Binder design against a HigA family antitoxin

The target is a HigA family addiction module antitoxin from Acetobacteraceae.

Target sequence: MAISRRNMAVALDESEPDVRLLNVHPGEVLGEEFMKPLGLSARGLAREIDVPPNRITEILNGERDVSARTVILLGERLGTSPEFWMNLQVAYDLEEARAAMRRVA

Starting minibinder: MSRKEIIEKILERLEEIHEELSDIFYDMIESKDEWDGSSREGLEDLAIYLYLLRKIIRALKKLLKEEQ

Here is the predicted structure of the unmutated complex.
Amino acid sequence: MAISRRNMAVALDESEPDVRLLNVHPGEVLGEEFMKPLGLSARGLAREIDVPPNRITEILNGERDVSARTVILLGERLGTSPEFWMNLQVAYDLEEARAAMRRVA
Amino acid sequence: MSRKEIIEKILERLEEIHEELSDIFYDMIESKDEWDGSSREGLEDLAIYLYLLRKIIRALKKLLKEEQ
């Protein structure tokens, strides 16, 4: 019982710069939580879902957003819904934009 | 027991928990053809929890290095 609802709300308060260190990166989730335990390289995953290998590496490096077609194919291999990945991408993009706007303000 | 030793024991336990949850996560992915209607949501939640737990473990390891 160490975390109260009030403490959770404070930890998520966007006025605190350090709370943004927990922003969930879609490429990091894909690589660290899915690909590593499954023993999948970028080339291996790309082959299994029939996409170019550099698409996977670009997603992992944060150089490319996930797309609807790609996340549908990911779901066929990994069991995730397309919405899982698309919502992560949207949340990541919004938090990055909010953080950038706080630095200007 | 020193603060460093306590943190090291906590890290060992957290790494064991992370490993066990990762095994469950891997098994879920490899058995997805057998899932029922709640299994996907459970997998998705577990993925986020594993991600956050890994971040906590990394942060604690960094803290130990700075205490030396």

All structures and binding outcomes here are computed predictions, and none comes from an assay.

Trial 1 applies F25→Y, I29→L, G37→D and R54→K to the starting binder. F25 touches target F34, I29 touches target F34, L38 and L78, R54 forms salt bridges with target E28 and E33, and G37 has no partner. Per the model, these edits probably raise affinity, and the variant becomes the parent. The binder shifts: Y25 hydrogen-bonds to the backbone of target E33, L29 meets target P37, and K54 pairs with target E32 and E33. The tyrosine hydroxyl may help, but no edit is isolated.

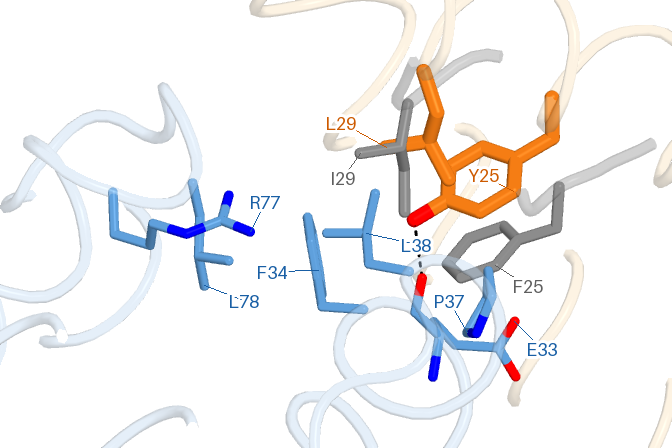
I29→L and F25→Y near target E33, F34, P37 and L38, with old side chains gray, new ones orange and target residues blue. Each close-up shows one of several predicted models, with close polar atoms joined by dashes; the text counts only contacts that most of the models share.

Trial 2 makes Y25→N, W35→N, K54→R and I56→L. Y25 and K54 hold the contacts just described, while W35 and I56 rest against target G79 and L21, respectively. Predicted binding drops. N25 keeps the backbone hydrogen bond and R54 the salt bridges, but N35 and L56 lose touch with the target. Reduced nonpolar contact is the likely cost.

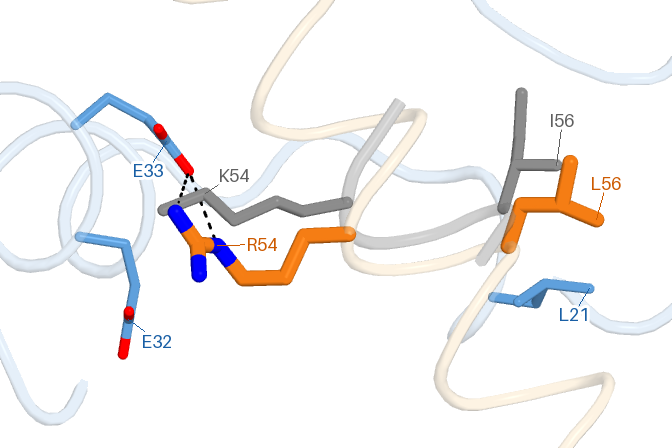
K54→R and I56→L with target L21, E32 and E33.

Trial 3 combines L43→I, L52→Q, K54→M and R58→M. The leucines touch target F34 and V24, respectively, and the basic residues pair with target E32, K54 also with E33. The set strongly disfavors predicted binding. The model finds no reliable placement, plausibly because methionine cannot offset the charge of the glutamates.

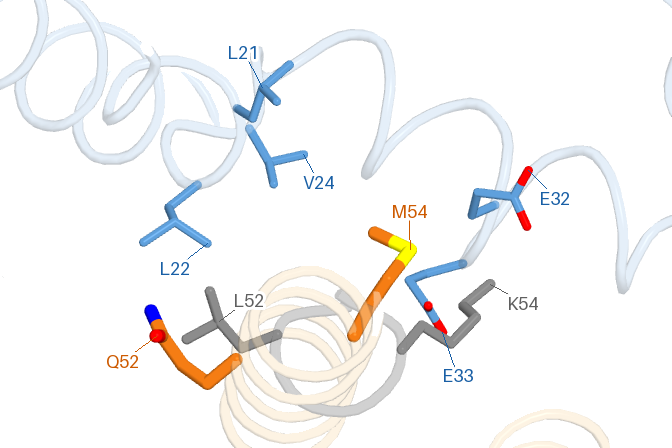
K54→M and L52→Q with target V24, E32 and E33.

Trial 4 makes I7→L, K54→I, K62→R and E66→D. Only K54 has lasting contacts, with target E32 and E33. The variant shows greatly reduced predicted binding. Its position on the target is uncertain, and the missing charge at binder position 54 is the main suspect.

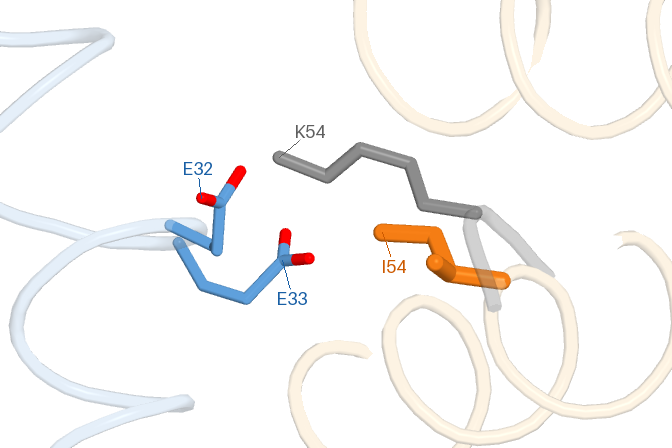
K54→I with target E32 and E33.

Trial 5 makes Y26→M, Y51→M and L52→K. Y26 touches target P37, and L52 target V24. Y51 lies against target V24, E28, V29 and E33, and hydrogen-bonds to E28 and the H25 backbone. The mutant is expected to bind more tightly and becomes the parent. M26 retains target P37, while M51 gives up the hydrogen bonds and lies against target V24, E28, V29 and E32. K52 and binder I56 reach target L22, and binder K55 gains target V24. Flexible side chains may let the second helix settle against this largely nonpolar stretch.

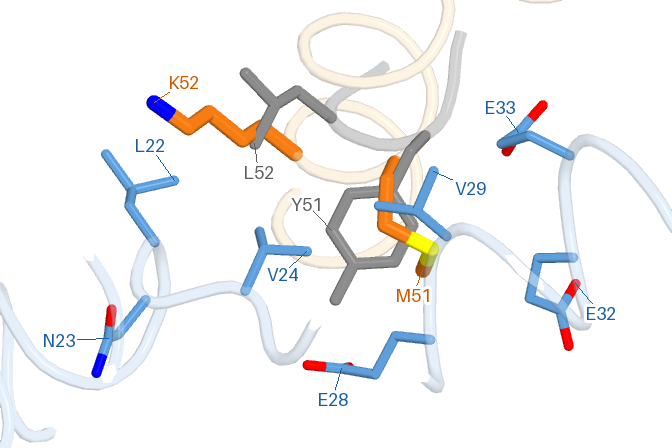
Y51→M and L52→K with target L22, V24, E28, V29 and E32.

Trial 6 introduces R3→Q, I10→V, Y25→D and E44→R. R3 has no partner, I10 touches target I3, and Y25 holds target E33. E44 hydrogen-bonds to the backbone and side chain of target S81 and touches F84. The prediction is much weaker binding, with no dependable complex. Arginine cannot replace glutamate as a hydrogen-bond acceptor, and D25 may repel target E33.

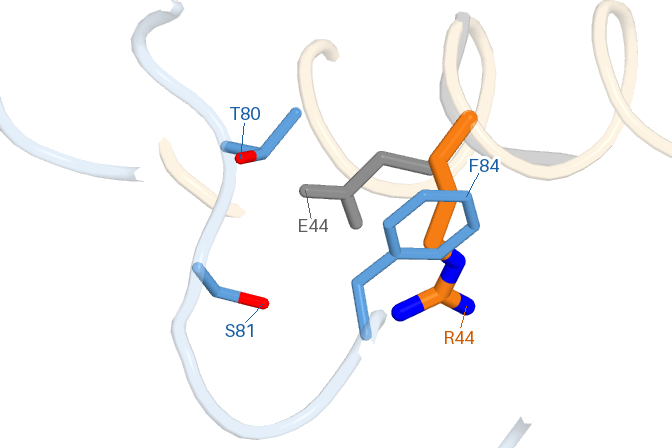
E44→R, overlaid on the parent's pose, with target T80, S81 and F84.

Trial 7 makes K32→R, E34→N and L43→F. Binder K32 touches target L78 and hydrogen-bonds to the backbone of the like-charged R77. Binder E34 has no partner, and L43 touches target F34. Per the model, affinity probably falls. R32 reaches target L38 and bonds to the L78 backbone. F43 keeps target F34, but binder A47 loses target E33 and F34, suggesting that the ring props the helix away.

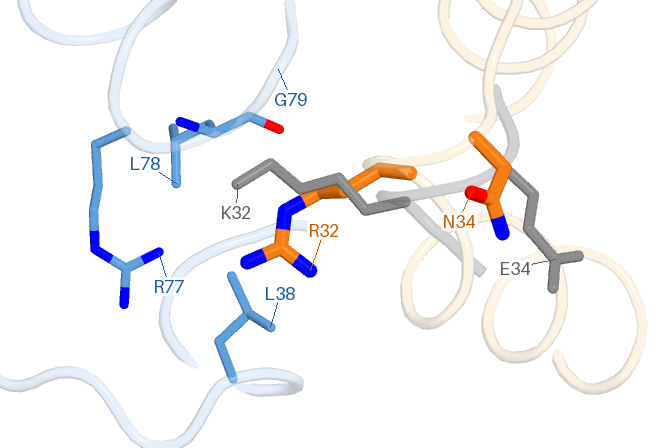
K32→R and E34→N with target L38, R77, L78 and G79.

Trial 8 combines K32→R, R40→I and K55→R. K32 sits by target R77 and L78, and R40 touches target T80. K55 lies along target L21 and V24 and pairs with E28. Modelled binding drops sharply, and no trustworthy pose emerges. Branched isoleucine or the broader arginine tip may fit poorly, but the cause is unresolved.

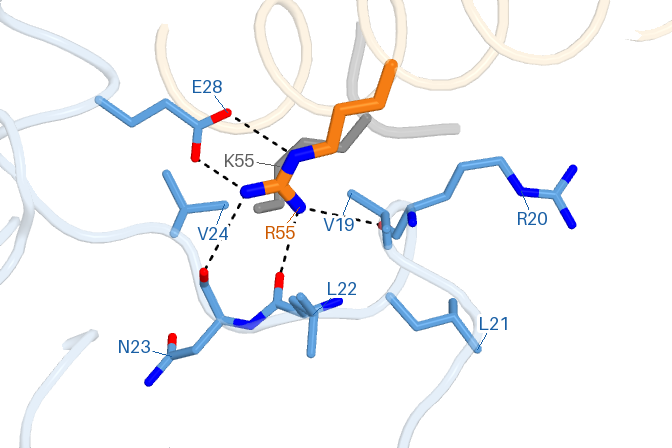
K55→R with target L21, V24 and E28.

Trial 9 makes K32→R, E41→K and L43→F. K32 contacts target R77 and L78, L43 contacts target F34, and E41 has no partner. These edits disfavor predicted binding. R32 retains only its unfavorable proximity to target R77. F43 stays on target F34, but binder L29 and A47 lose that residue, again consistent with crowding.

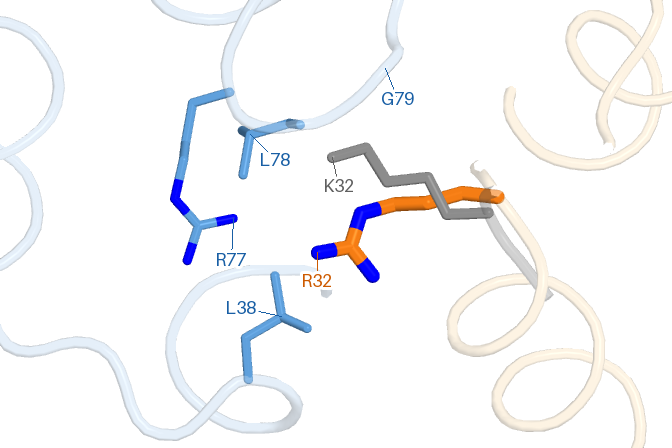
K32→R with target L38, R77, L78 and G79.

Trial 10 makes K32→R, R40→Q and L43→F, replacing residues that touch target R77 and L78, T80, and F34, respectively. The variant shows reduced binding in the model. R32 and Q40 hydrogen-bond to the target backbone at L78 and G79, but binder W35 loses target G79 and A47 loses target E33. The new bonds apparently do not repay the lost packing.

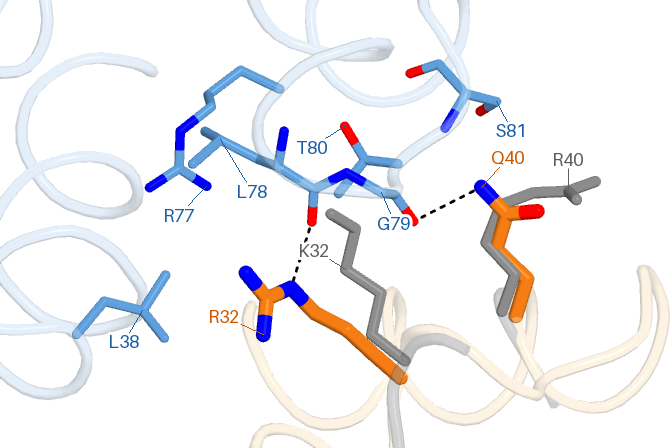
K32→R and R40→Q with target R77, L78, G79 and T80.

Trial 11 makes I6→V, E44→D, K52→T and L63→I. I6 grazes target I3, E44 holds target S81, K52 touches target L22 and V24, and L63 has no partner. The mutant is expected to bind far less tightly than the parent. It cannot be placed reliably. Aspartate keeps the charge but may fall short of target S81, and threonine also loses reach.

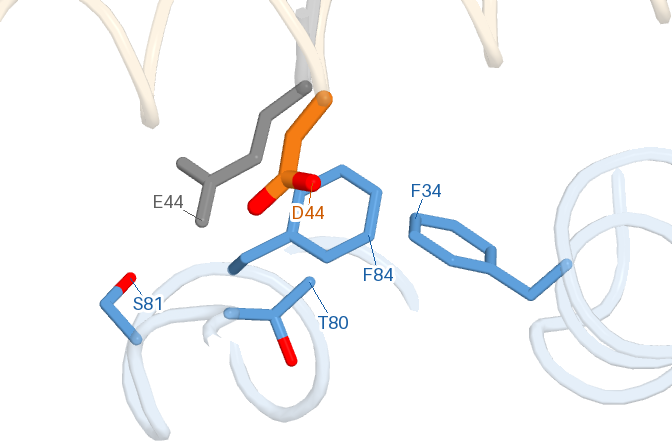
E44→D, overlaid on the parent's pose, with target T80, S81 and F84.

Trial 12 introduces L14→V, M26→L, R40→Q and M51→R. L14 has no partner, M26 touches target P37, R40 target T80, and M51 target V24, E28, V29 and E32. The prediction is a large loss of binding, without a credible pose. Arginine may suit the partly nonpolar site poorly, and valine could weaken the binder's helix.

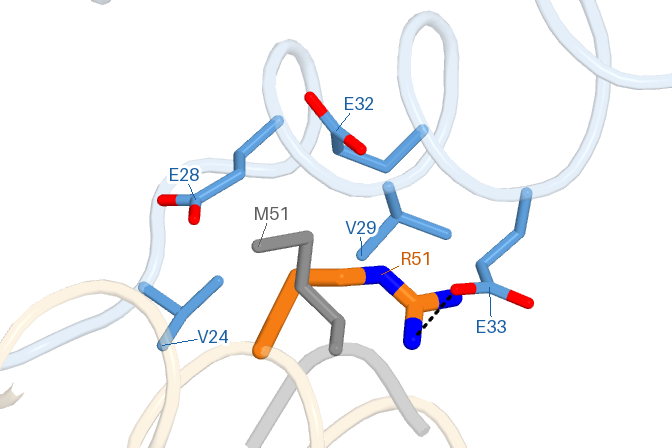
M51→R with target V24, E28, V29, E32 and E33.

Trial 13 makes I10→F, Y25→L, A47→I and I48→Y. I10 touches target I3, Y25 target E33, A47 target E33 and F34, and I48 target F84 and L88. Per the model, affinity probably falls steeply. No convincing complex forms, perhaps because the larger residues at binder positions 47 and 48 overfill the center of the interface.

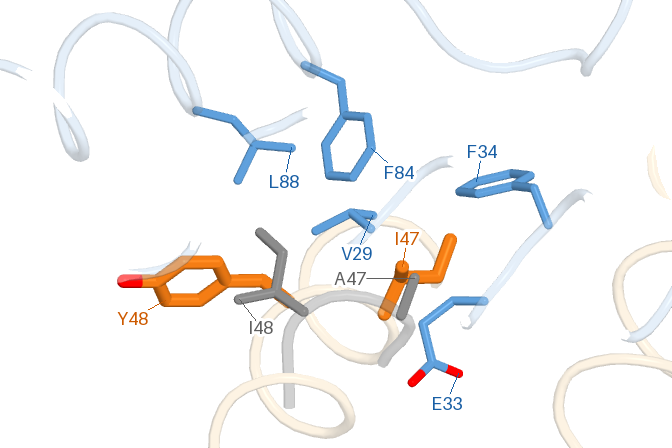
A47→I and I48→Y with target E33, F34, F84 and L88.

Trial 14 combines K32→R, D33→F and R40→Q. K32 contacts target R77 and L78, R40 contacts target T80, and binder D33 has no partner. Predicted binding holds about steady, and the parent is retained. R32 and Q40 bond to the target backbone as in trial 10. F33 meets target G79, while binder W35 loses it and L43 loses target F34. Gains and losses seem to cancel. The difference from trial 10 could reflect either keeping L43 or adding F33.

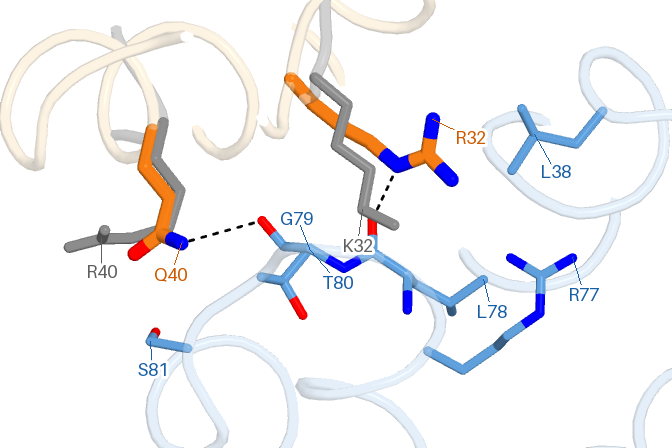
K32→R and R40→Q with target L38, L78, G79 and T80.

Trial 15 makes I10→L, L43→Y, L50→I and K54→V. I10 touches target I3, L43 touches target F34, L50 grazes target E33, and K54 pairs with target E32 and E33. The set strongly disfavors modelled binding. Y43 bonds to the backbone of target E33 and I50 rests against that residue, but V54 forms no salt bridges and binder A47 loses target F34. Lost charge pairing and crowding probably both contribute.

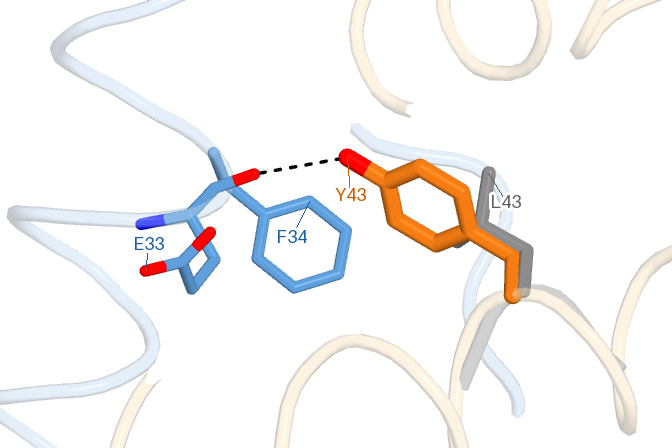
L43→Y with target E33 and F34.

Trial 16 makes I6→K, K32→R and M51→R. I6 grazes target I3, K32 contacts target R77 and L78, and M51 lies against target V24, E28, V29 and E32. The variant shows reduced predicted binding. The binder shifts, and R51 pairs with target E28 and E33, while binder K54 loses its salt bridges and A47 loses target F34. The arginine appears to compete with an existing pairing.

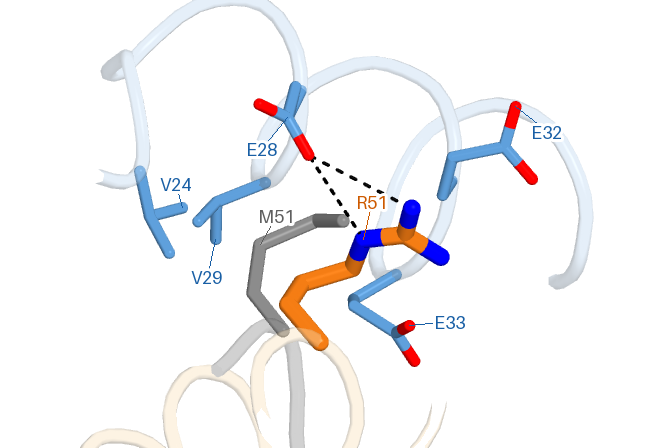
M51→R with target V24, E28, V29, E32 and E33.

The best design comes from trial 5 and carries F25→Y, Y26→M, I29→L, G37→D, Y51→M, L52→K and R54→K. Its interface is confidently modelled, and it is predicted to bind far better than the starting binder.

Final sequence: MSRKEIIEKILERLEEIHEELSDIYMDMLESKDEWDDSSREGLEDLAIYLMKLKKIIRALKKLLKEEQ

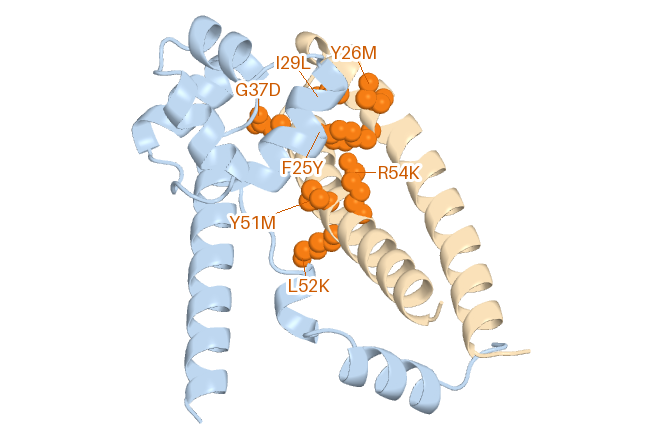
The final complex, with the target pale blue, the binder pale orange and side chains that differ from the start as orange spheres.

Although every trial bundles edits, the predictions favor a nonpolar center on this target. Binder M26, L29 and L43 cover the patch of target F34, P37 and L38, a small A47 allows close approach, and I48 meets target F84 and L88. Flexible M51 and the long lysines at binder positions 52 and 55 suit the surface around target V24. Around this center, the predictions favor positive charge at binder positions 54, 55 and 58 facing target E28, E32 and E33, glutamate at 44 for target S81, and tyrosine at 25 for the backbone of target E33.

The features to avoid, judging by the variants predicted to bind worse, are an uncharged residue at binder position 54, an aromatic ring at 43, a shorter or positive side chain at 44, added bulk at 47 and 48, and arginine at 51.